The site on this Mesorhizobium circadian clock KaiB family protein poses a mixed chemical problem. Acidic and basic side chains lie among exposed leucines and backbone groups, so a binder must cover greasy surface without stranding the charges beside it.

Target: MTRKLRADAPVRLRLYVAGDSPAMQTALECRHMILQRLGSRIEIEVIDILEDRHAARSAGILAAPTLSDDTQSPPRRLVGYLGAPEDVLGHFDLLGIGATS

Starting antibody Fv: VH: EVQLQESGPSLVKPSQTLSLTCSVTGDSDTSVRWSWIRKFPGNKLEYMGYIFDDGDIGYHPSLKSRISITRDTSKNQYYLQLNSVTTEDTATYYCARAYGVYWGQGTSVTVSS VL: DIVLTQSPATLSVTPGDSVSLSCRASQSVGLLLHWYQQKSHESPRLLIKYTDERASGIPSRFSGSGSGTDFTLSINSVETEDFGMYFCQQKYNGIWTFGGGTKLEIK

Here is the predicted structure of the unmutated complex.
């Protein structure tokens, strides 16, 4: 498992999206559910690569949606389907911070 | 810090072409959406269209027959042309960067005889 | 085309009051709803993107909520600098659509 962040400092992720397709809306709903579950312990910035192509190039984003922890080197990322909050939290080693109901 | 400044005539006669310039300073990252928006009397906002530095453009369908958005990347300037204006084109015109985090100050244009 | 309807058109309040501004979309926009502020003689600025994400530098007294067709901008303890126009906005097929605005004014 990747080293966990301390519970007293929010985890900061970035969700890269492109437009308004069903896959993008699913990713945004997943972000919403994670924020509801973890509250102030997590922040997920949304970056629309159709507004800011430079942000996509600088981060090396090749596909959307992509959820990324850009604080790591290399960045830890989940690309494509982002519809299952539990799988997303598991991928980023966040299940130990967030209570599973 | 990025700054945007609109410039052009404040008065245009009906049937003429309105030409405006958006001058951008302090921005090294131009691979973003550059937009033109106008605000009518009564505070209604209308999105007019956009351009990217690679020439990708889009226009509001109601304006498509009379609007042209262009750019000069060497000057970091973006241009709006609106043909065949009427008094209904009287508005404050803005340029904006990306999500609209940075807007210009706006330039007031009156169309009247 | 999507129509955004904001209510009320004008909201008169005293500094320190908490208020909510409504935006309704004519069809679902999911979470793709944004909020802008325009003070008198100033340019618009982005407040909230994607329903609930505050833009950089926006005070925490501003918050957004909603989904689908019904959205709310909340201002907890209005300050004198907050008076002005508020617009909701969505982007669909590359075109921005704005609501008609709510004017927040001092009572």
């Amino acid at each position: 498992m990747t080293r966990k962040l301390r519970a007293d400092a929010p985890v900061r992720l970035r969700l890269y999206v492109a437009g308004d397709s069903p896959a993008m809306q699913t990713a945004l709903e997943c972000r919403h559910m994670i924020l509801q579950r973890l509250g102030s312990r997590i922040e997920i910035e949304v970056i629309d690569i159709l507004e800011d192509r430079h942000a996509a190039r600088s981060a090396g984003i090749l596909a959307a949606p992509t959820l990324s922890d850009d604080t790591q080197s290399p960045p830890r990322r989940l690309v494509g389907y982002l519809g299952a909050p539990e799988d997303v939290l598991g991928h980023f080693d966040l299940l130990g911070i967030g209570a599973t109901s | 810090e990025v700054q945007l400044q609109e410039s052009g005539p404040s008065l245009v006669k009906p049937s003429q072409t309105l030409s405006l310039t958006c001058s951008v300073t302090g921005d090294s990252d131009t691979s973003v959406r550059w937009s033109w928006i106008r605000k009518f009397p009564g505070n209604k906002l209308e999105y007019m269209g956009y351009i990217f530095d690679d020439g990708d453009i889009g226009y509001h369908p109601s304006l498509k027959s009379r609007i042209s958005i262009t750019r000069d990347t060497s000057k970091n300037q973006y241009y709006l042309q609106l043909n065949s204006v009427t008094t209904e084109d009287t508005a404050t015109y803005y340029c904006a960067r990306a999500y609209g985090v940075y807007w210009g100050q706006g330039t007031s244009v009156t169309v009247s005889s | 085309d999507i129509v955004l309807t904001q209510s009320p058109a004008t909201l008169s309040v005293t500094p320190g009051d908490s208020v909510s501004l409504s935006c309704r979309a004519s069809q679902s926009v999911g979470l793709l709803l944004h909020w802008y502020q325009q003070k008198s003689h100033e340019s618009p600025r982005l407040l909230i993107k994607y329903t609930d994400e505050r833009a950089s530098g926006i005070p925490s007294r501003f918050s957004g909520s909603g989904s689908g067709t019904d959205f709310t901008l909340s201002i907890n303890s209005v300050e004198t600098e907050d008076f002005g126009m508020y617009f909701c906005q969505q982007k669909y097929n590359g075109i921005w659509t704005f609501g008609g605005g709510t004017k927040l004014e001092i009572k």

None of these binders was made or tested; structures and outcomes alike were computed. Binder residues are marked HC (heavy chain) or LC (light chain), and unmarked residues belong to the target. Numbering is sequential along each chain.

## Variant 1: LC Y50F/E53K

LC Tyr50 lay against Leu28 and Val46, while LC Glu53 paired with Arg31 and hydrogen-bonded to the Val46 backbone. The Y50F/E53K form was predicted to grip far less tightly than the start. LC Phe50 still packed and LC Lys53 paired with Glu45, but both glutamate bonds vanished, probably a poor trade.

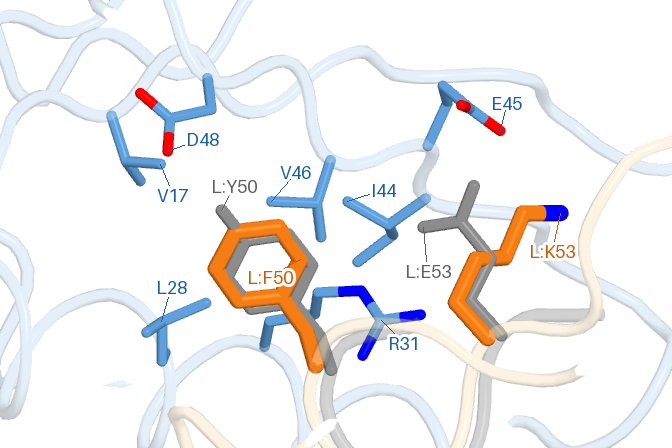
LC Y50F/E53K near Leu28, Arg31, Glu45 and Val46, with old side chains gray, new ones orange and target residues blue. Dashes in these pictures mark polar contacts in a single prediction; the text follows the consensus of the predictions, so the two can differ.

## Variant 2: HC D54H/Y99A

HC Asp54 paired with Arg53, and HC Tyr99 contacted Asp48 and Glu51. With D54H/Y99A, modelled binding weakened. Neither new residue held a steady contact, and two other salt bridges disappeared, suggesting that the disruption spread.

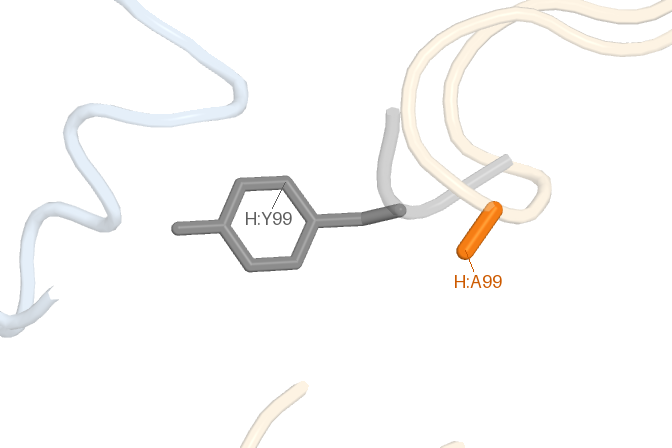
HC Y99A, with the old binder laid onto the new pose and no target residue close enough to draw.

## Variant 3: LC W96R

LC Trp96 only grazed Glu51. Swapping in W96R gave a stronger predicted binder, which became the running best. The arginine formed a salt bridge with Glu51, joining HC Arg33 and LC Lys91. A long, positive side chain apparently suited this acidic loop better than a neutral ring.

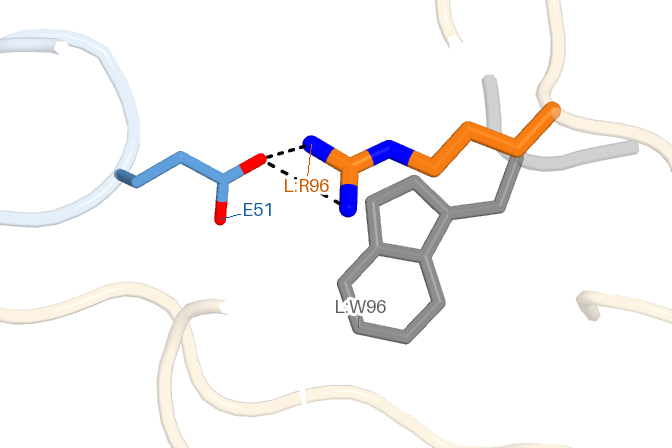
LC W96R beside Glu51.

## Variant 4: LC R96L

LC Arg96 now paired with Glu51. After R96L, computed binding deteriorated. Leucine made no lasting contact, supporting the idea that charge and reach had earned the earlier gain.

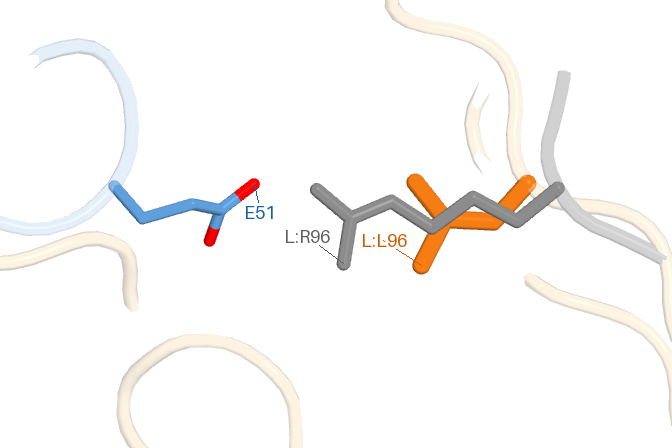
LC R96L beside Glu51.

## Variant 5: HC D29K/R33W

HC Asp29 hydrogen-bonded to His54, while HC Arg33 held Glu51 and the Leu50 backbone. When D29K/R33W was made, predicted binding went down sharply. No reliable pose emerged, so the new contacts and each replacement's share of the loss remained unknown.

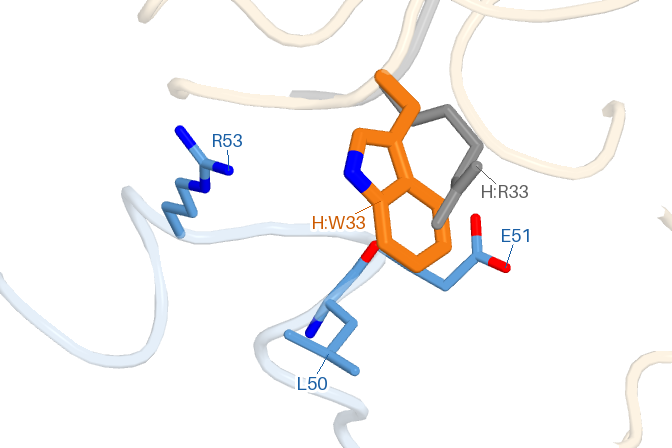
HC R33W laid onto the earlier design's pose, near Leu50, Glu51 and Arg53.

## Variant 6: LC Y50S/R96Q

LC Tyr50 covered Leu28 and Val46 and hydrogen-bonded to Asp48; LC Arg96 paired with Glu51. The Y50S/R96Q mutant looked like a long step backward in the prediction. Its placement was uncertain, though losing a ring and a charge together was a plausible cause.

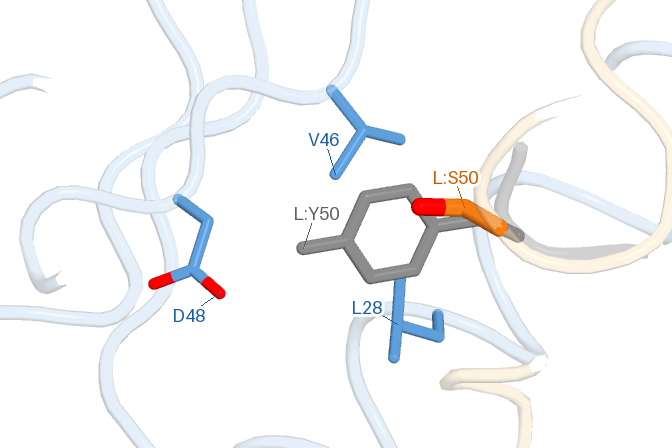
LC Y50S near Leu28, Val46 and Asp48.

## Variant 7: HC S31T/LC E53A

HC Ser31 bonded backbone to backbone with Arg53 and His54, while LC Glu53 engaged Arg31 and Val46. The S31T/E53A form was predicted to grip less tightly. The threonine merely brushed Leu50 and Arg53, the alanine only packed against Val46, and HC Arg33 lost its bonds to the target backbone. Either replacement could have been responsible.

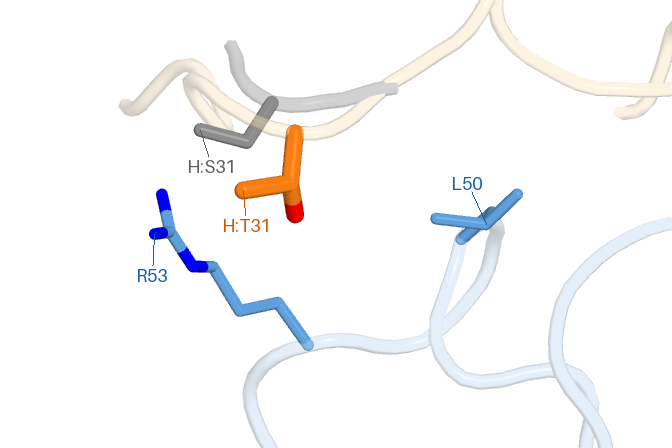
HC S31T near Leu50 and Arg53, with the old binder laid onto the new pose.

## Variant 8: HC S31N

Besides making those backbone bonds, HC Ser31 rested against His54. With S31N, modelled binding improved, and the replacement joined LC W96R in the running best. Asparagine made the same contacts as serine, leaving the gain unexplained.

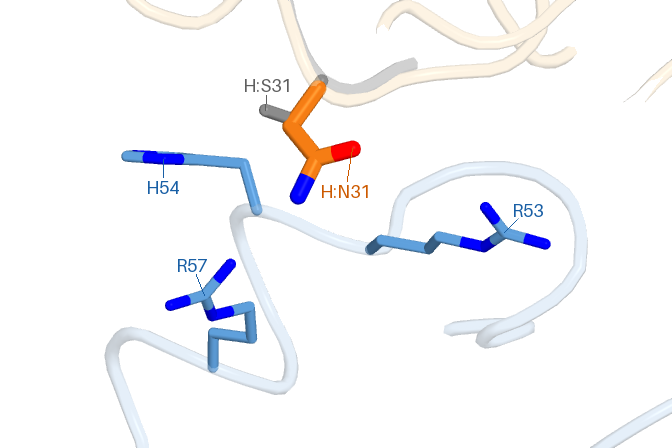
HC S31N near Arg53, His54 and Arg57.

## Variant 9: HC R33L

HC Arg33 held Glu51 through both backbone and side chain, and also bonded to Leu50. Swapping in R33L left a weaker predicted binder. Leucine kept the packing and backbone bond at Glu51 but lost the salt bridge and the Leu50 bond, suggesting that arginine's charged tip mattered.

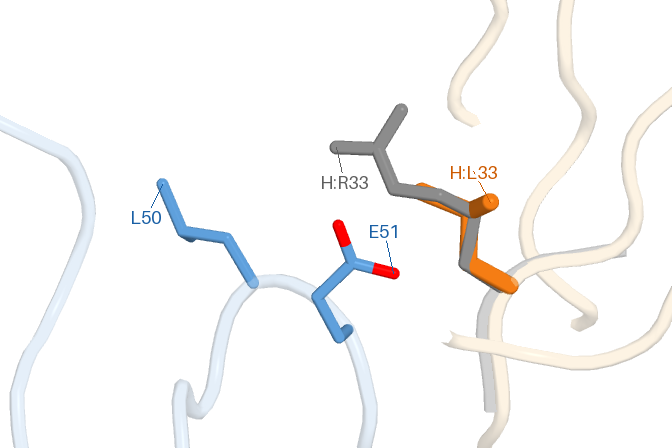
HC R33L beside Leu50 and Glu51.

## Variant 10: LC L31I/R96W

LC Leu31 sat against Leu28 and Glu29, and LC Arg96 paired with Glu51. After L31I/R96W, computed binding deteriorated greatly. Isoleucine kept both neighbors, but tryptophan surrendered the salt bridge, and other LC bonds to Arg31, Val46 and Asp48 disappeared. Both replacements may have contributed.

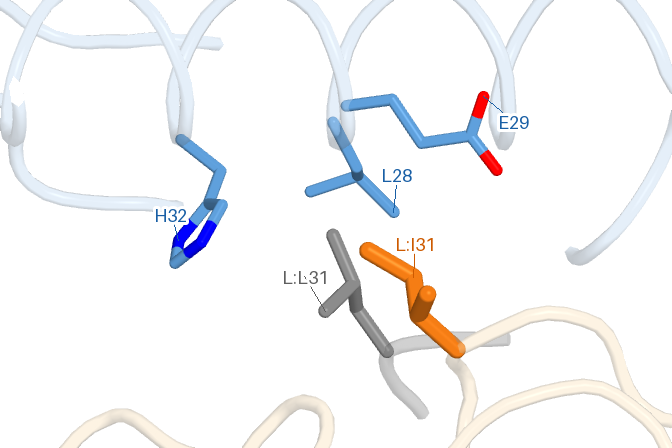
LC L31I near Leu28, Glu29 and His32.

## Variant 11: LC K91D/Y92K

LC Lys91 bridged Asp48 and Glu51, while LC Tyr92 leaned on Asp20. When K91D/Y92K was made, predicted binding went down steeply. The aspartate put a negative charge beside Asp48, and the new lysine scarcely reached Asp20. Trading two salt bridges for repulsion was a likely cause, though it was not tested alone.

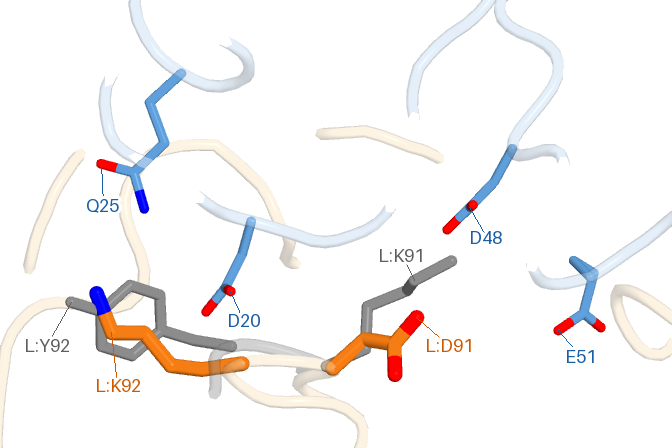
LC K91D/Y92K near Asp20, Asp48 and Glu51.

## Variant 12: LC L31I

LC Leu31 met a target helix at Leu28 and Glu29. The lone L31I mutant looked like a major step backward in the prediction. Isoleucine touched Leu28 and His32, a shift too small to explain the loss. Its branching close to the backbone may have fitted the binder's loop poorly.

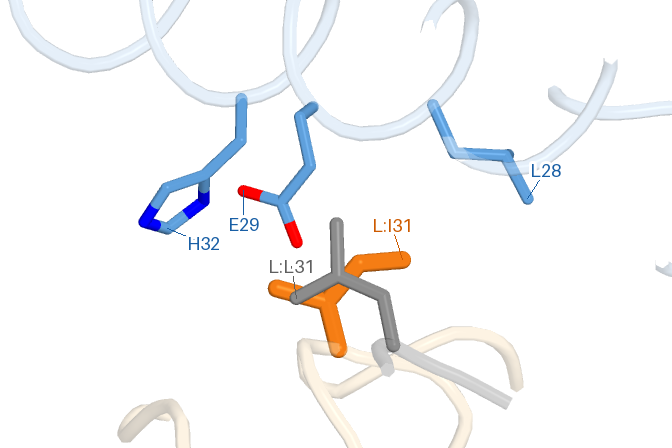
LC L31I beside Leu28, Glu29 and His32.

## Variant 13: HC Y99N/LC N93G

HC Tyr99 packed against Asp48 and Glu51 and bonded to the Asp48 backbone; the LC Asn93 backbone bonded to Asp20. The Y99N/N93G form was predicted to grip far less tightly. HC Asn99 reached only Glu51, and LC Gly93 hardly met Asp20. Shorter reach, a looser loop or both may have been responsible.

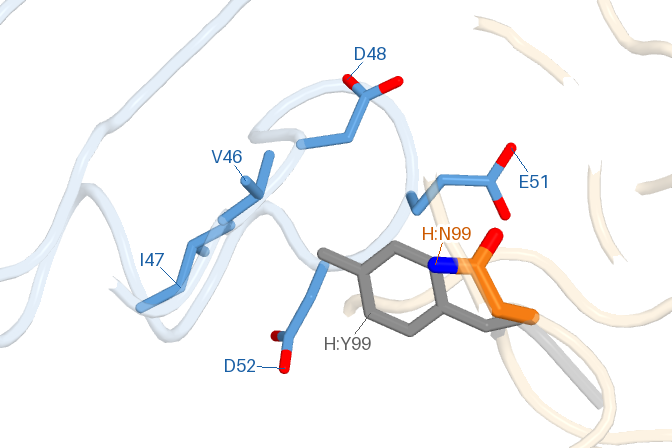
HC Y99N near Asp48, Glu51 and Asp52.

## Variant 14: LC L31Y/E53D

LC Leu31 touched Leu28 and Glu29, while LC Glu53 paired with Arg31 but lay near the like-charged Glu45. With L31Y/E53D, modelled binding improved, and both entered the running best. Tyrosine kept the packing, reached His32, and hydrogen-bonded to Glu29 and, through its backbone, Gln25. Aspartate gave up Arg31 but kept the Val46 backbone bond and apparently eased the repulsion. Neither replacement could be credited separately.

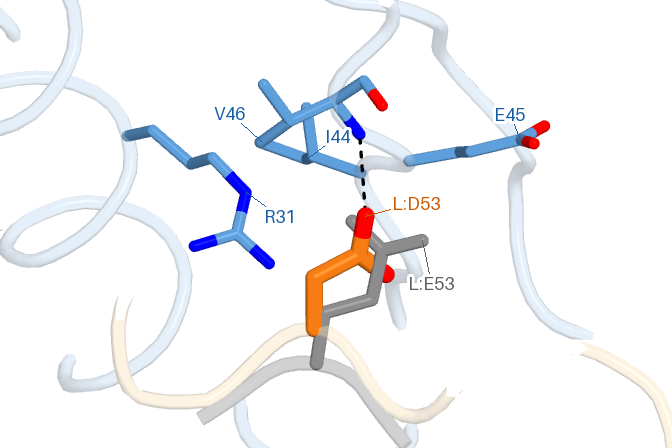
LC E53D near Arg31, Glu45 and Val46.

## Variant 15: HC F52M

HC Phe52 rested on Arg53. Swapping in F52M left a roughly equal predicted binder, and the running best stood. Methionine also lay against Arg53, suggesting that this contact did not require a ring.

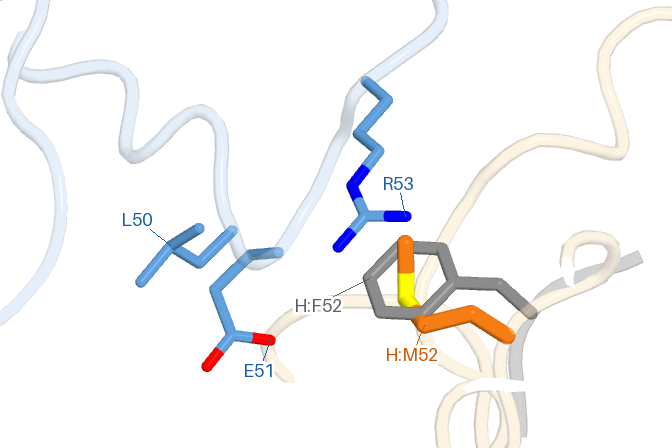
HC F52M near Leu50, Glu51 and Arg53.

## Variant 16: HC R33Q

HC Arg33 still held Glu51 and the Leu50 backbone. After R33Q, computed binding deteriorated. Like leucine, glutamine stayed against Glu51 but lost the salt bridge and Leu50 bond, so polarity alone seemed insufficient.

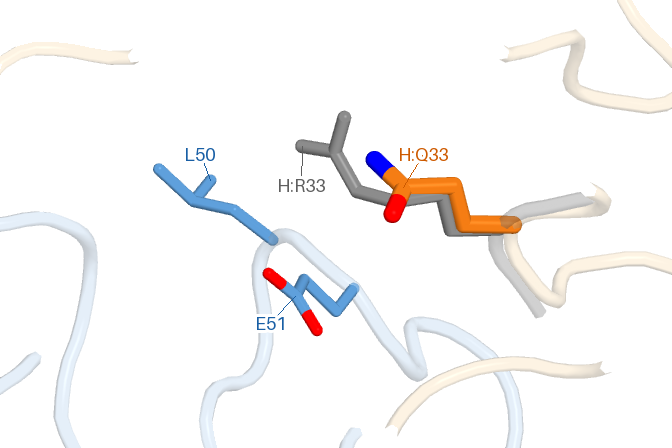
HC R33Q beside Leu50 and Glu51.

## What the predictions favored

The best design combined HC S31N with LC L31Y/E53D/W96R and was predicted, in a confident pose, to bind far better than the start.

Final sequence: VH: EVQLQESGPSLVKPSQTLSLTCSVTGDSDTNVRWSWIRKFPGNKLEYMGYIFDDGDIGYHPSLKSRISITRDTSKNQYYLQLNSVTTEDTATYYCARAYGVYWGQGTSVTVSS VL: DIVLTQSPATLSVTPGDSVSLSCRASQSVGYLLHWYQQKSHESPRLLIKYTDDRASGIPSRFSGSGSGTDFTLSINSVETEDFGMYFCQQKYNGIRTFGGGTKLEIK

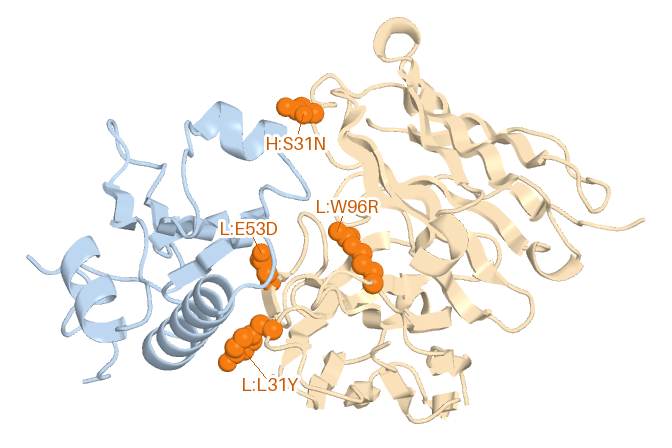
The whole final complex, with the target pale blue, the binder pale orange and side chains differing from the start as orange spheres.

The predictions favored long, positive side chains around Asp48 and Glu51: arginine at HC 33 and LC 96, and probably lysine at LC 91. They also preferred asparagine to serine at HC 31, and accepted phenylalanine or methionine at HC 52.

Less certainly, because the evidence came from paired replacements, they favored tyrosines at HC 99, LC 31 and LC 50 for combined packing and hydrogen bonding, and aspartates at HC 29, HC 54 and LC 53, facing His54, Arg53 and the Val46 backbone. They argued against isoleucine at LC 31, shrinking those tyrosines, and neutralizing or reversing the charges around Glu51.